# Nanobody mutations against aspartate 1-decarboxylase

Target, bacterial aspartate 1-decarboxylase: MLRTFLRAKIHRARVTRCDMDYVGSVSIDRDLLEACDLLPLEQVDVYNITRGTRLTTYCIPGPPGSGEIGLNGAAAHLAKVGDLVIVAAYCHLDREDIPHHRARIVLVDGANRVAQVREQTPFDLPDQEA

Starting nanobody, numbered sequentially along the chain: EVQLLESGGGEVQPGGSLRLSCAASGFTVSDYQMSWYRQAPGKQREWVSTITLSGSTYYAESVKGRFTISRDNAKNTLYLQMSSLRAEDTAVYYCAKLRIGSSSSLYDDRDYWGQGTLVTVKP

Predicted complex (target, then binder):
């Protein structure tokens, strides 16, 4: 039996671009993808804290160090530049993998640059920023 | 076989400087993001700094402006230059090659850690 767990999260990044004319995806600064253990074309959920909307899409790399979070295509209708979002990815774990699971959490500053890299397990106590 | 070997730790007075080295074997450091972590006694391991594949550098707020991560591709070695050291910087420092990707033999899905090097900043 596989169970679904959070694998990676970029917490409270700001949308920097919305472009309705491109194919649907989220463009993410390559440095953020790398820090967050994400690969291009991976499926991600985007939770819009500002507007309360959610969508599922795939990520593509943006210029490293740019702070880019670009919503493309149909996703651009659900957001505006400046919105706060969470980008989340999930994985499916067998019973024997669950005790070793560590989710990768990246916190960003006001320019969407890596400010903290954390790991969280299913058995850790929640911290105050949760 | 991936191996990471830290060196350069020691005792230092407040305000002093140290340079940590991490000699890597079994992979090329410039092909991966590389990080420094530290663990003080009784505390959880915490992220200190990362250098990405593109060469961008990032730092925890507590060390920003005082620490500099770098790599020497010819020596296959990662460095952490530490300056203006404080008592709260006392910890075992670890070099890390963290996983990228969730599967596939094309991508390494394991974390690799060195054995650590102790940095003691005297009170």
């Amino acid at each position: 039996m596989l169970r679904t767990f959070l694998r990676a999260k970029i917490h409270r990044a700001r949308v920097t671009r919305c472009d309705m004319d491109y194919v649907g995806s989220v463009s993410i600064d390559r440095d953020l993808l790398e820090a967050c253990d994400l690969l291009p074309l991976e499926q991600v959920d985007v939770y819009n804290i500002t507007r309360g909307t959610r969508l599922t899409t795939y990520c593509i790399p943006g210029p490293p160090g740019s702070g880019e979070i670009g919503l493309n295509g149909a996703a651009a209708h659900l957001a505006k530049v400046g919105d706060l979002v969470i980008v989340a990815a999930y994985c499916h774990l067998d019973r024997e993998d669950i005790p070793h699971h560590r989710a990768r959490i990246v916190l960003v500053d006001g320019a969407n640059r890596v400010a903290q890299v954390r790991e969280q397990t299913p058995f850790d106590l929640p911290d105050q920023e949760a | 076989e991936v191996q990471l070997l830290e060196s350069g730790g020691g005792e230092v007075q407040p305000g002093g400087s140290l340079r940590l080295s991490c000699a890597a074997s079994g992979f090329t450091v410039s092909d991966y993001q590389m990080s420094w972590y530290r663990q003080a006694p009784g505390k959880q391991r915490e992220w200190v700094s990362t250098i990405t594949l593109s060469g961008s550098t990032y730092y925890a707020e507590s060390v920003k402006g005082r620490f500099t991560i770098s790599r020497d591709n010819a020596k296959n070695t990662l460095y952490l230059q530490m300056s203006s050291l404080r008592a709260e910087d006392t910890a075992v420092y670890y070099c890390a090659k963290l996983r990228i990707g969730s599967s596939s033999s094309l991508y390494d899905d394991r974390d690799y850690w060195g054995q650590g090097t102790l940095v003691t900043v005297k009170p």

Every structure and binding outcome here is predicted by computation, and none is measured.

## Round 1: L53R

What happens when L53 in the binder's CDR2 becomes arginine?

The modelled interface improves. L53 hydrogen-bonds to target E34 through its backbone, whereas R53 lies against E34 and forms a salt bridge, which probably outweighs the like charge of nearby target R30. Binder Q33 also gains contacts with target D31 and A35, and binder I100 with target L38. This variant becomes the parent, the basis for further mutation and comparison.

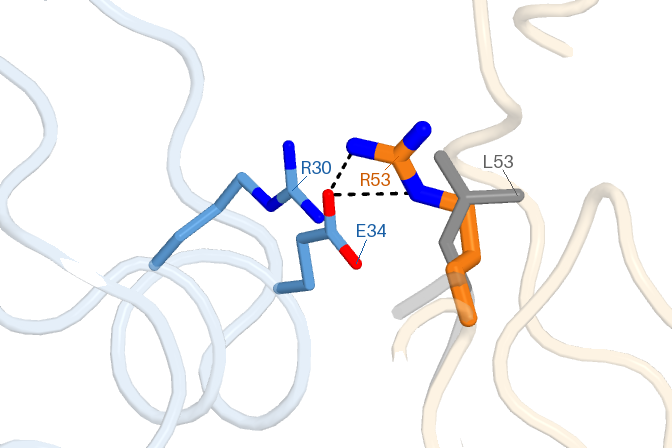
L53R with target R30 and E34, showing the old side chain in gray, the new one in orange and target residues in blue. Here and below, any dashes link polar atoms that lie close in one sampled model; the text goes by what most predictions agree on, which may be fewer bonds.

## Round 2: Q33H

How does histidine compare with glutamine at CDR1 position 33?

Predicted binding is essentially unchanged. Like Q33, H33 hydrogen-bonds to the backbone of target D31 and rests against E34 and A35, so either polar side chain seems to serve. Binder R99 gains bonds to target R102 and E119 without evident benefit. The parent keeps Q33.

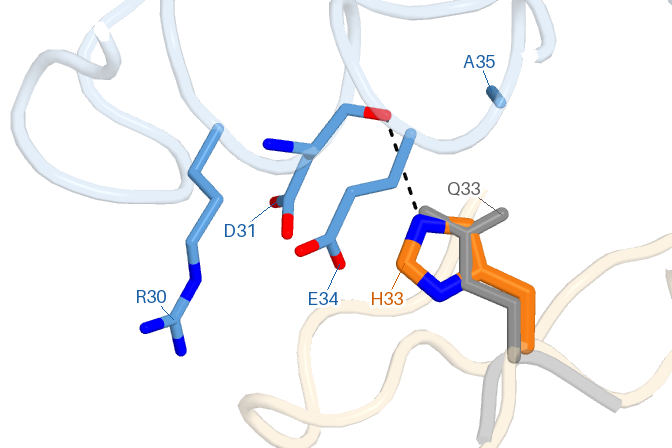
Q33H with target R30, D31, E34 and A35.

## Round 3: S102G

What follows from replacing S102 in CDR3 with glycine?

The result is a predicted gain. S102 has no stable target contact, and G102 only grazes target L39. Nearby, binder R99 gains a salt bridge to target E119 and hydrogen bonds to target R102 and R104, while binder I100 loses contact with target D37, L38 and L39. Glycine's flexibility may let the loop seat R99 better. S102G is carried forward.

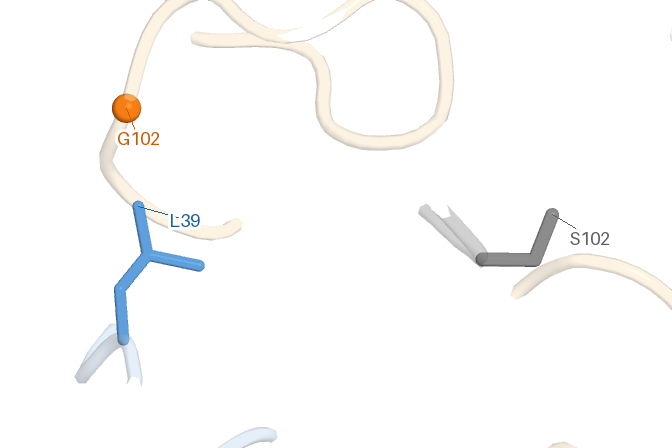
S102G with target L39, the old binder laid onto the new pose.

## Round 4: Y58W

How does the design fare with tryptophan in place of CDR2 residue Y58?

It ranks far worse than the parent. Y58 hydrogen-bonds to target D31 and nestles against D31, R113 and V114. With W58, the binder cannot be placed reliably on the target. The larger ring, which lacks tyrosine's hydroxyl, plausibly fails to fit. Y58 stays.

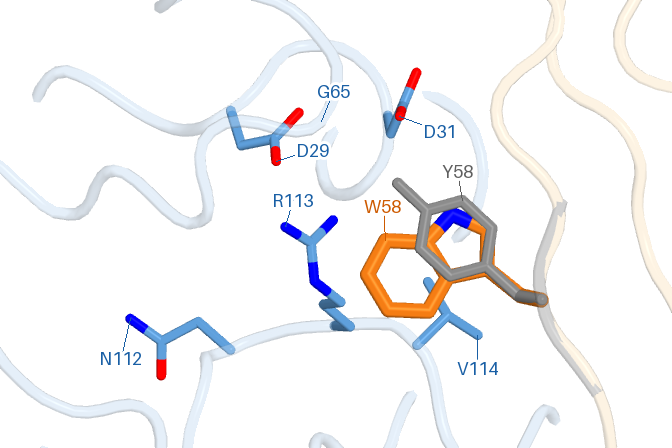
Y58W laid onto the earlier design's pose, with target D29, D31, G65, N112, R113 and V114.

## Round 5: Q33K

What does lysine do in place of Q33 in CDR1?

Predicted binding is sharply reduced. In the parent, Q33 hydrogen-bonds to the backbone of target D31 and A35 and lies against E34 and A35. The lysine variant yields no dependable pose. A long, charged side chain may be unable to reproduce the amide's fit against this helix. The mutation is dropped.

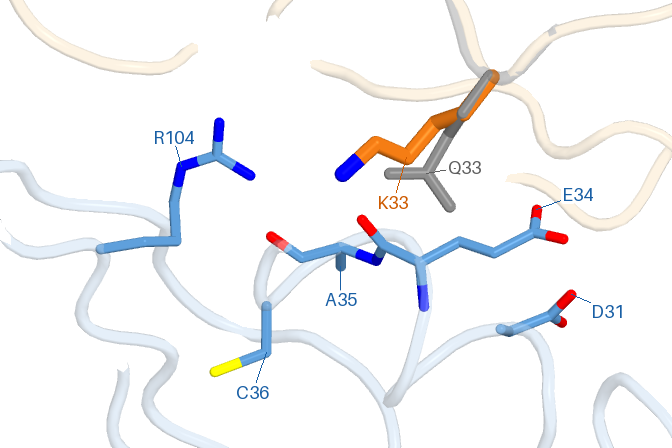
Q33K laid onto the earlier design's pose, with target D31, E34, A35, C36 and R104.

## Round 6: G102Q

What is the effect of glutamine at CDR3 position 102?

The variant is expected to be a weaker binder. Q102 only brushes target L39, as G102 does, and the backbone of binder R99 loses its hydrogen bond to target R104. Since glycine outranks both serine and glutamine, this position probably matters through loop shape. The parent retains G102.

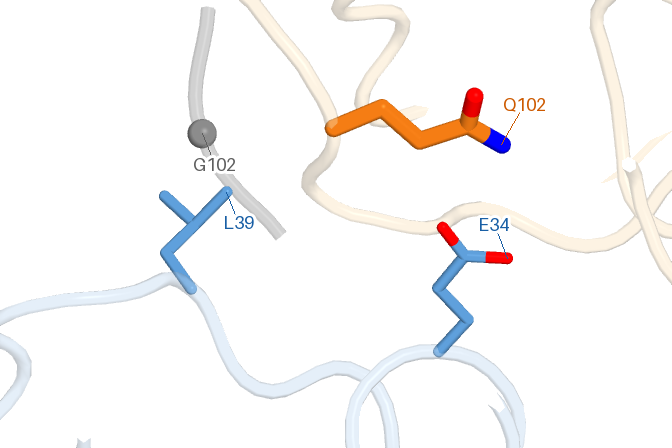
G102Q with target E34 and L39, the old binder laid onto the new pose.

## Round 7: R99D

What happens when R99D reverses a charge in CDR3?

The modelled interface deteriorates severely. R99 forms salt bridges with target D37 and E119, hydrogen-bonds to the backbone of target R102 and bonds to target R104 through its own backbone. D99 keeps only a faint contact with D37. A short acidic side chain is likely repelled by the carboxylates that arginine pairs with. R99 remains.

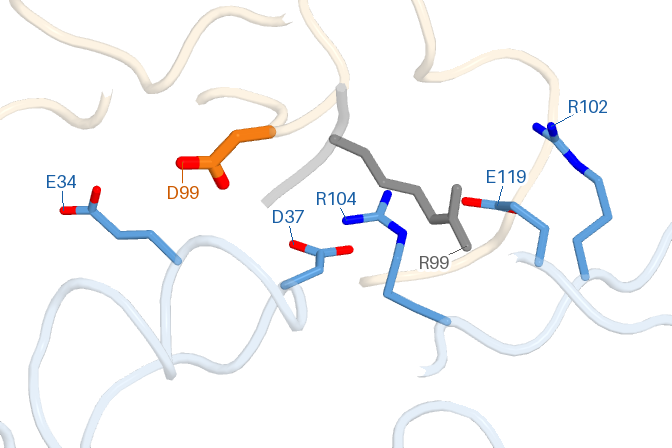
R99D with target E34, D37, R102, R104 and E119.

## Round 8: R99K

And what if R99 becomes lysine, which is also positive?

This is a predicted loss, though smaller than with aspartate. K99 keeps the salt bridge to target D37 but gives up the links to target E119, R102 and R104. Charge apparently does part of the job, while arginine's broad guanidinium group can engage several partners at once. The parent is unchanged.

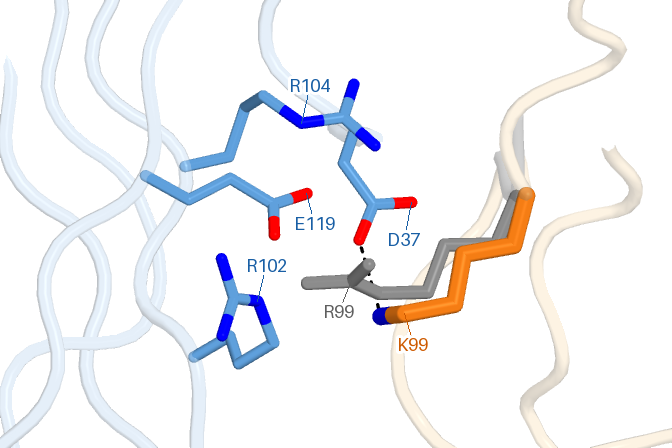
R99K with target D37, R102, R104 and E119.

## Round 9: T52S

How does serine compare with threonine at CDR2 position 52?

Predicted binding is improved. Both residues touch target D31 and hydrogen-bond to it, so their own contacts do not explain the gain. Binder R53 now leans on target R30, binder Q33 moves a hydrogen bond from the backbone of target D31 to that of E34, and binder R99 loses its bond to target R104. Removing the methyl group may let the interface settle. T52S joins the parent.

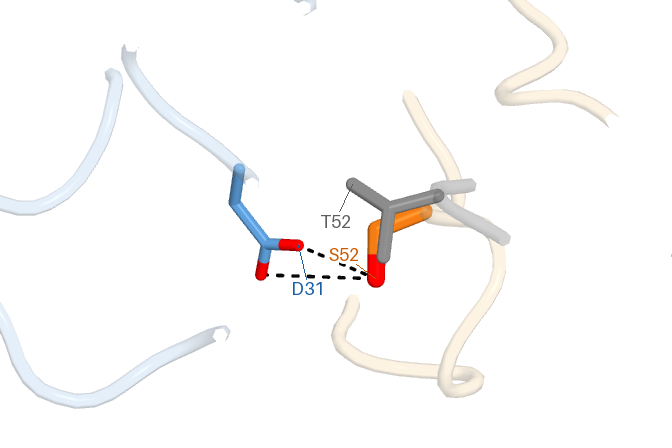
T52S with target D31.

## Round 10: Y107V

What comes of exchanging Y107 in CDR3 for valine?

The variant ranks about level with the parent. Y107 rests on target L39, whereas V107 has no lasting target contact, and the backbone of binder G101 gains a hydrogen bond to target D37. Either the ring contributes little or the new bond compensates. Y107 is kept.

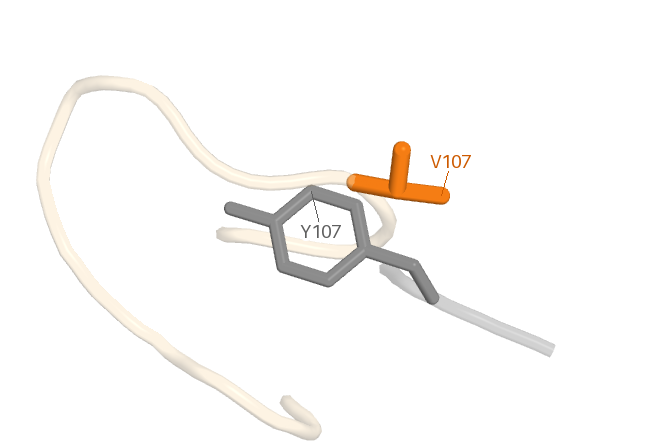
Y107V, the old binder laid onto the new pose, with no target residue close enough to draw.

## Round 11: Q33Y

How does the design respond to tyrosine at CDR1 position 33?

There is a large predicted loss. Q33 hydrogen-bonds to the backbone of target E34 and A35, but Y33 finds no stable contact and the binder adopts a different pose. Given that histidine is tolerated and lysine is not, the site seems to suit a neutral, polar side chain of moderate size. Q33 stays.

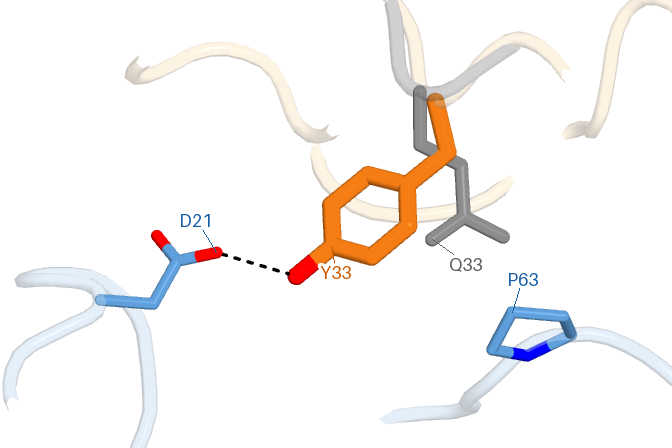
Q33Y with target D21 and P63, the old binder laid onto the new pose.

## Round 12: Y59N

What happens when Y59 in CDR2 becomes asparagine?

The modelled interface is about as good as before. Y59 only skims target V114 and A115, and N59 only skims A115. This side chain probably contributes little in either form, and the parent keeps Y59.

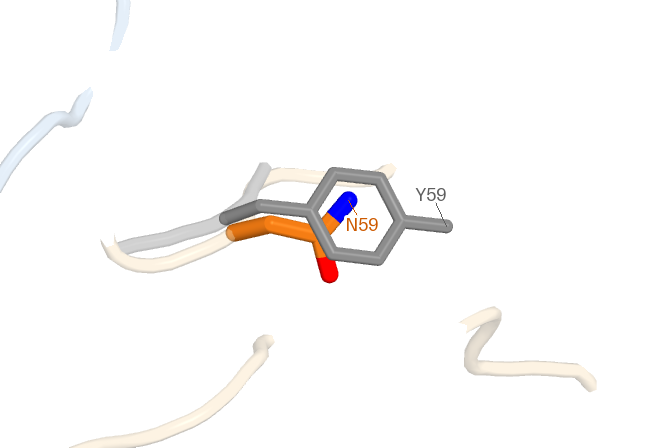
Y59N, with no target residue close enough to draw.

## Round 13: Y58M

What does methionine do at CDR2 position 58?

The variant is expected to be a much weaker binder. Tyrosine's contacts with target D31, R113 and V114 disappear, and in a different pose M58 lies against target M20, A74 and H77. Hydrophobic character without the ring and hydroxyl appears insufficient to hold the original site. The mutation is not retained.

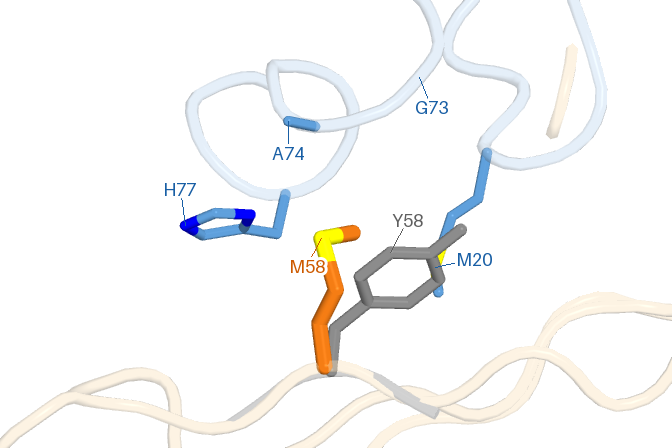
Y58M with target M20, G73, A74 and H77, the old binder laid onto the new pose.

## Round 14: Y58W

How does Y58W fare now that the parent carries T52S?

It again ranks far worse. Y58 holds target D31, R113 and V114 in the parent, while the W58 variant has no trustworthy placement. The smaller residue at binder position 52 does not seem to help tryptophan fit. Y58 remains.

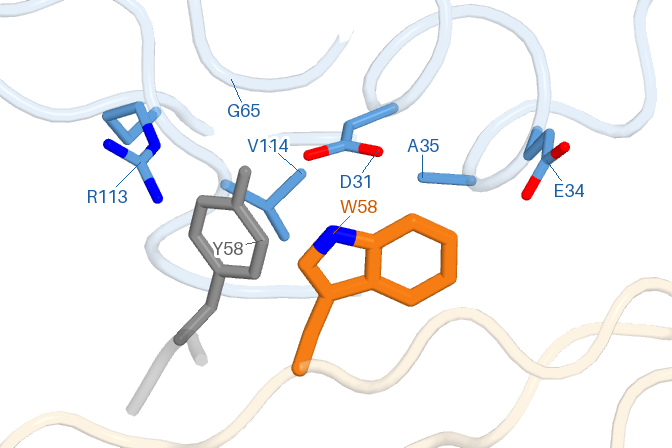
Y58W with target D31, E34, A35, G65, R113 and V114.

## Round 15: G101M

What follows when G101 in CDR3 becomes methionine?

Predicted binding is reduced. G101 lightly touches target E34, D37, L38 and L39, whereas M101 hydrogen-bonds to D37 through its backbone. Binder Q33 gains contact with target A35, and binder R53 loses contact with target R30. These exchanges do not clearly explain the loss, though the added side chain may restrict the loop. G101 is kept.

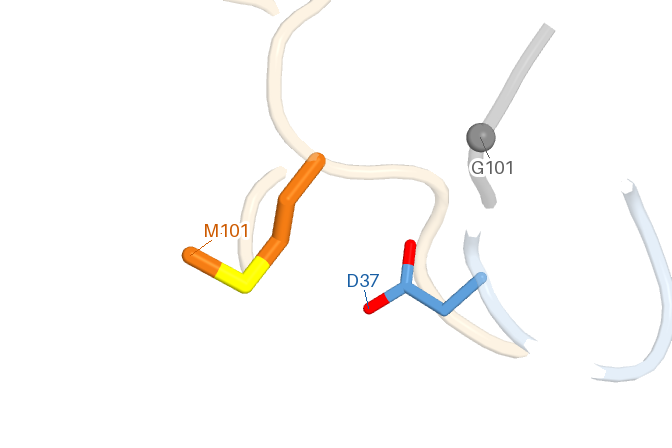
G101M with target D37, the old binder laid onto the new pose.

## Round 16: S52D

What is the effect of aspartate at CDR2 position 52?

The modelled interface deteriorates greatly. S52 hydrogen-bonds to target D31, while D52 merely grazes target Y22 in a different pose. Serine and threonine can each donate a hydrogen bond to D31, whereas another carboxylate would probably repel it. The parent retains S52.

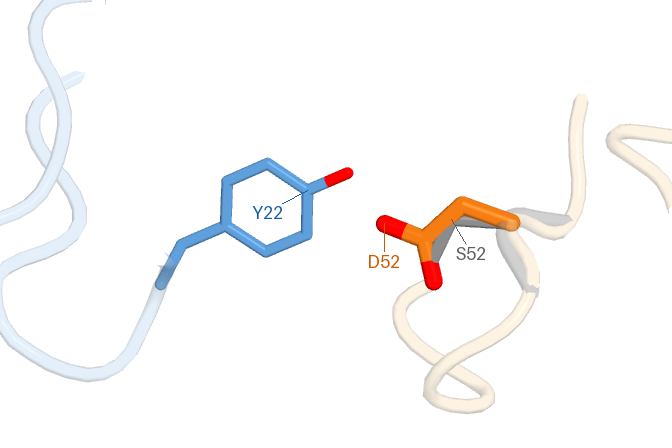
S52D with target Y22, the old binder laid onto the new pose.

## Round 17: D111L

What happens when leucine replaces D111 in CDR3?

A large predicted loss follows. D111 sits near the like charge of target E119, so removing it might look helpful. Yet the pose shifts, and L111 scarcely reaches target R104 and E119, although binder Q33 gains contact with target A35. The contacts leave the loss unexplained; perhaps aspartate helps shape CDR3 or suits these charged surroundings. D111 stays.

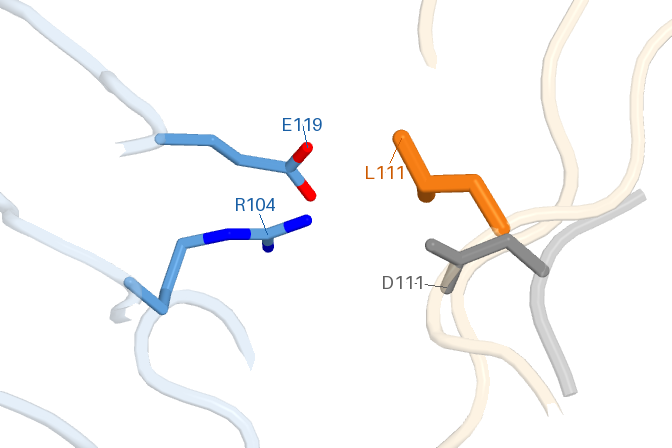
D111L with target R104 and E119.

## Round 18: Y58S

How does serine compare with tyrosine at CDR2 position 58?

Predicted binding is greatly reduced. S58 still touches target V114 but loses R113 and the hydrogen bond to D31. A new bond from binder S54 to target D31 does not make up the difference. Serine has a hydroxyl, but presumably lacks the reach and surface that tyrosine's ring provides. The parent keeps Y58.

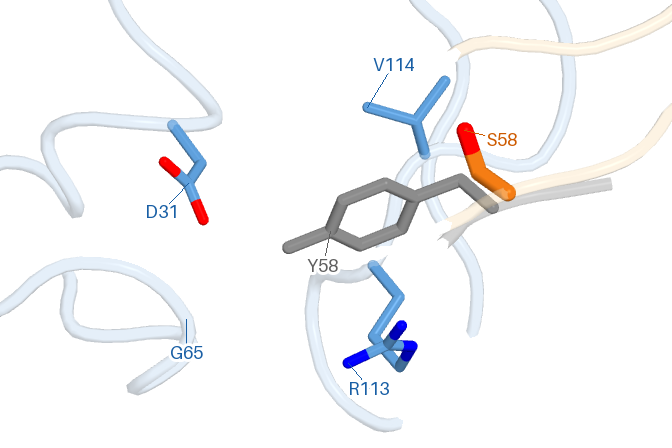
Y58S with target D31, G65, R113 and V114.

## The resulting design and what the target favors

The best design of the series combines L53R, S102G and T52S, and its confidently modelled interface ranks far better than that of the start.

Its sequence: EVQLLESGGGEVQPGGSLRLSCAASGFTVSDYQMSWYRQAPGKQREWVSTISRSGSTYYAESVKGRFTISRDNAKNTLYLQMSSLRAEDTAVYYCAKLRIGGSSSLYDDRDYWGQGTLVTVKP

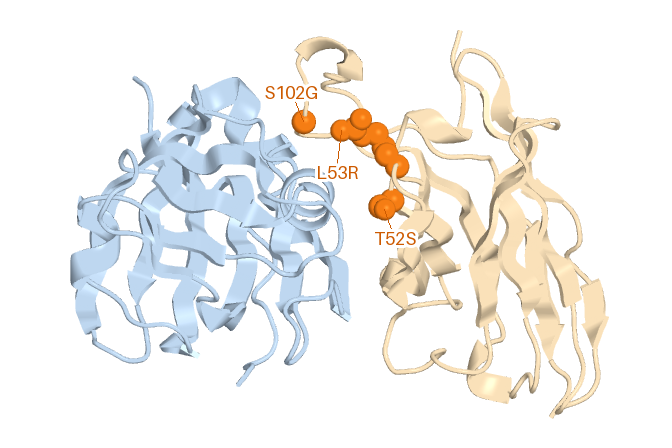
The whole final complex, with the target in pale blue, the binder in pale orange and side chains that differ from the start as orange spheres.

The predictions favor a binder that meets the target's acidic residues with hydrogen-bond donors and positive charges. At the helix bearing target D31 and E34, this means a small hydroxyl at binder position 52, preferably serine, and arginine at 53. Position 33 suits glutamine or histidine, which bond to the helix backbone. Position 58 calls for tyrosine, which reaches D31 while lying against target R113 and V114. Framework W47 covers target V114 through V117, though no mutation tests its importance.

In CDR3, the predictions favor arginine at 99 to span target D37 and E119, glycine at 101 and 102, and aspartate over leucine at 111. Binder positions 59 and 107 each tolerate the substitution tried.

The changes to avoid, on these predictions, are acidic residues at binder positions 52 and 99, lysine or tyrosine at 33, tryptophan, methionine or serine at 58, and leucine at 111. Lysine at 99, methionine at 101 and glutamine at 102 carry smaller but clear predicted costs.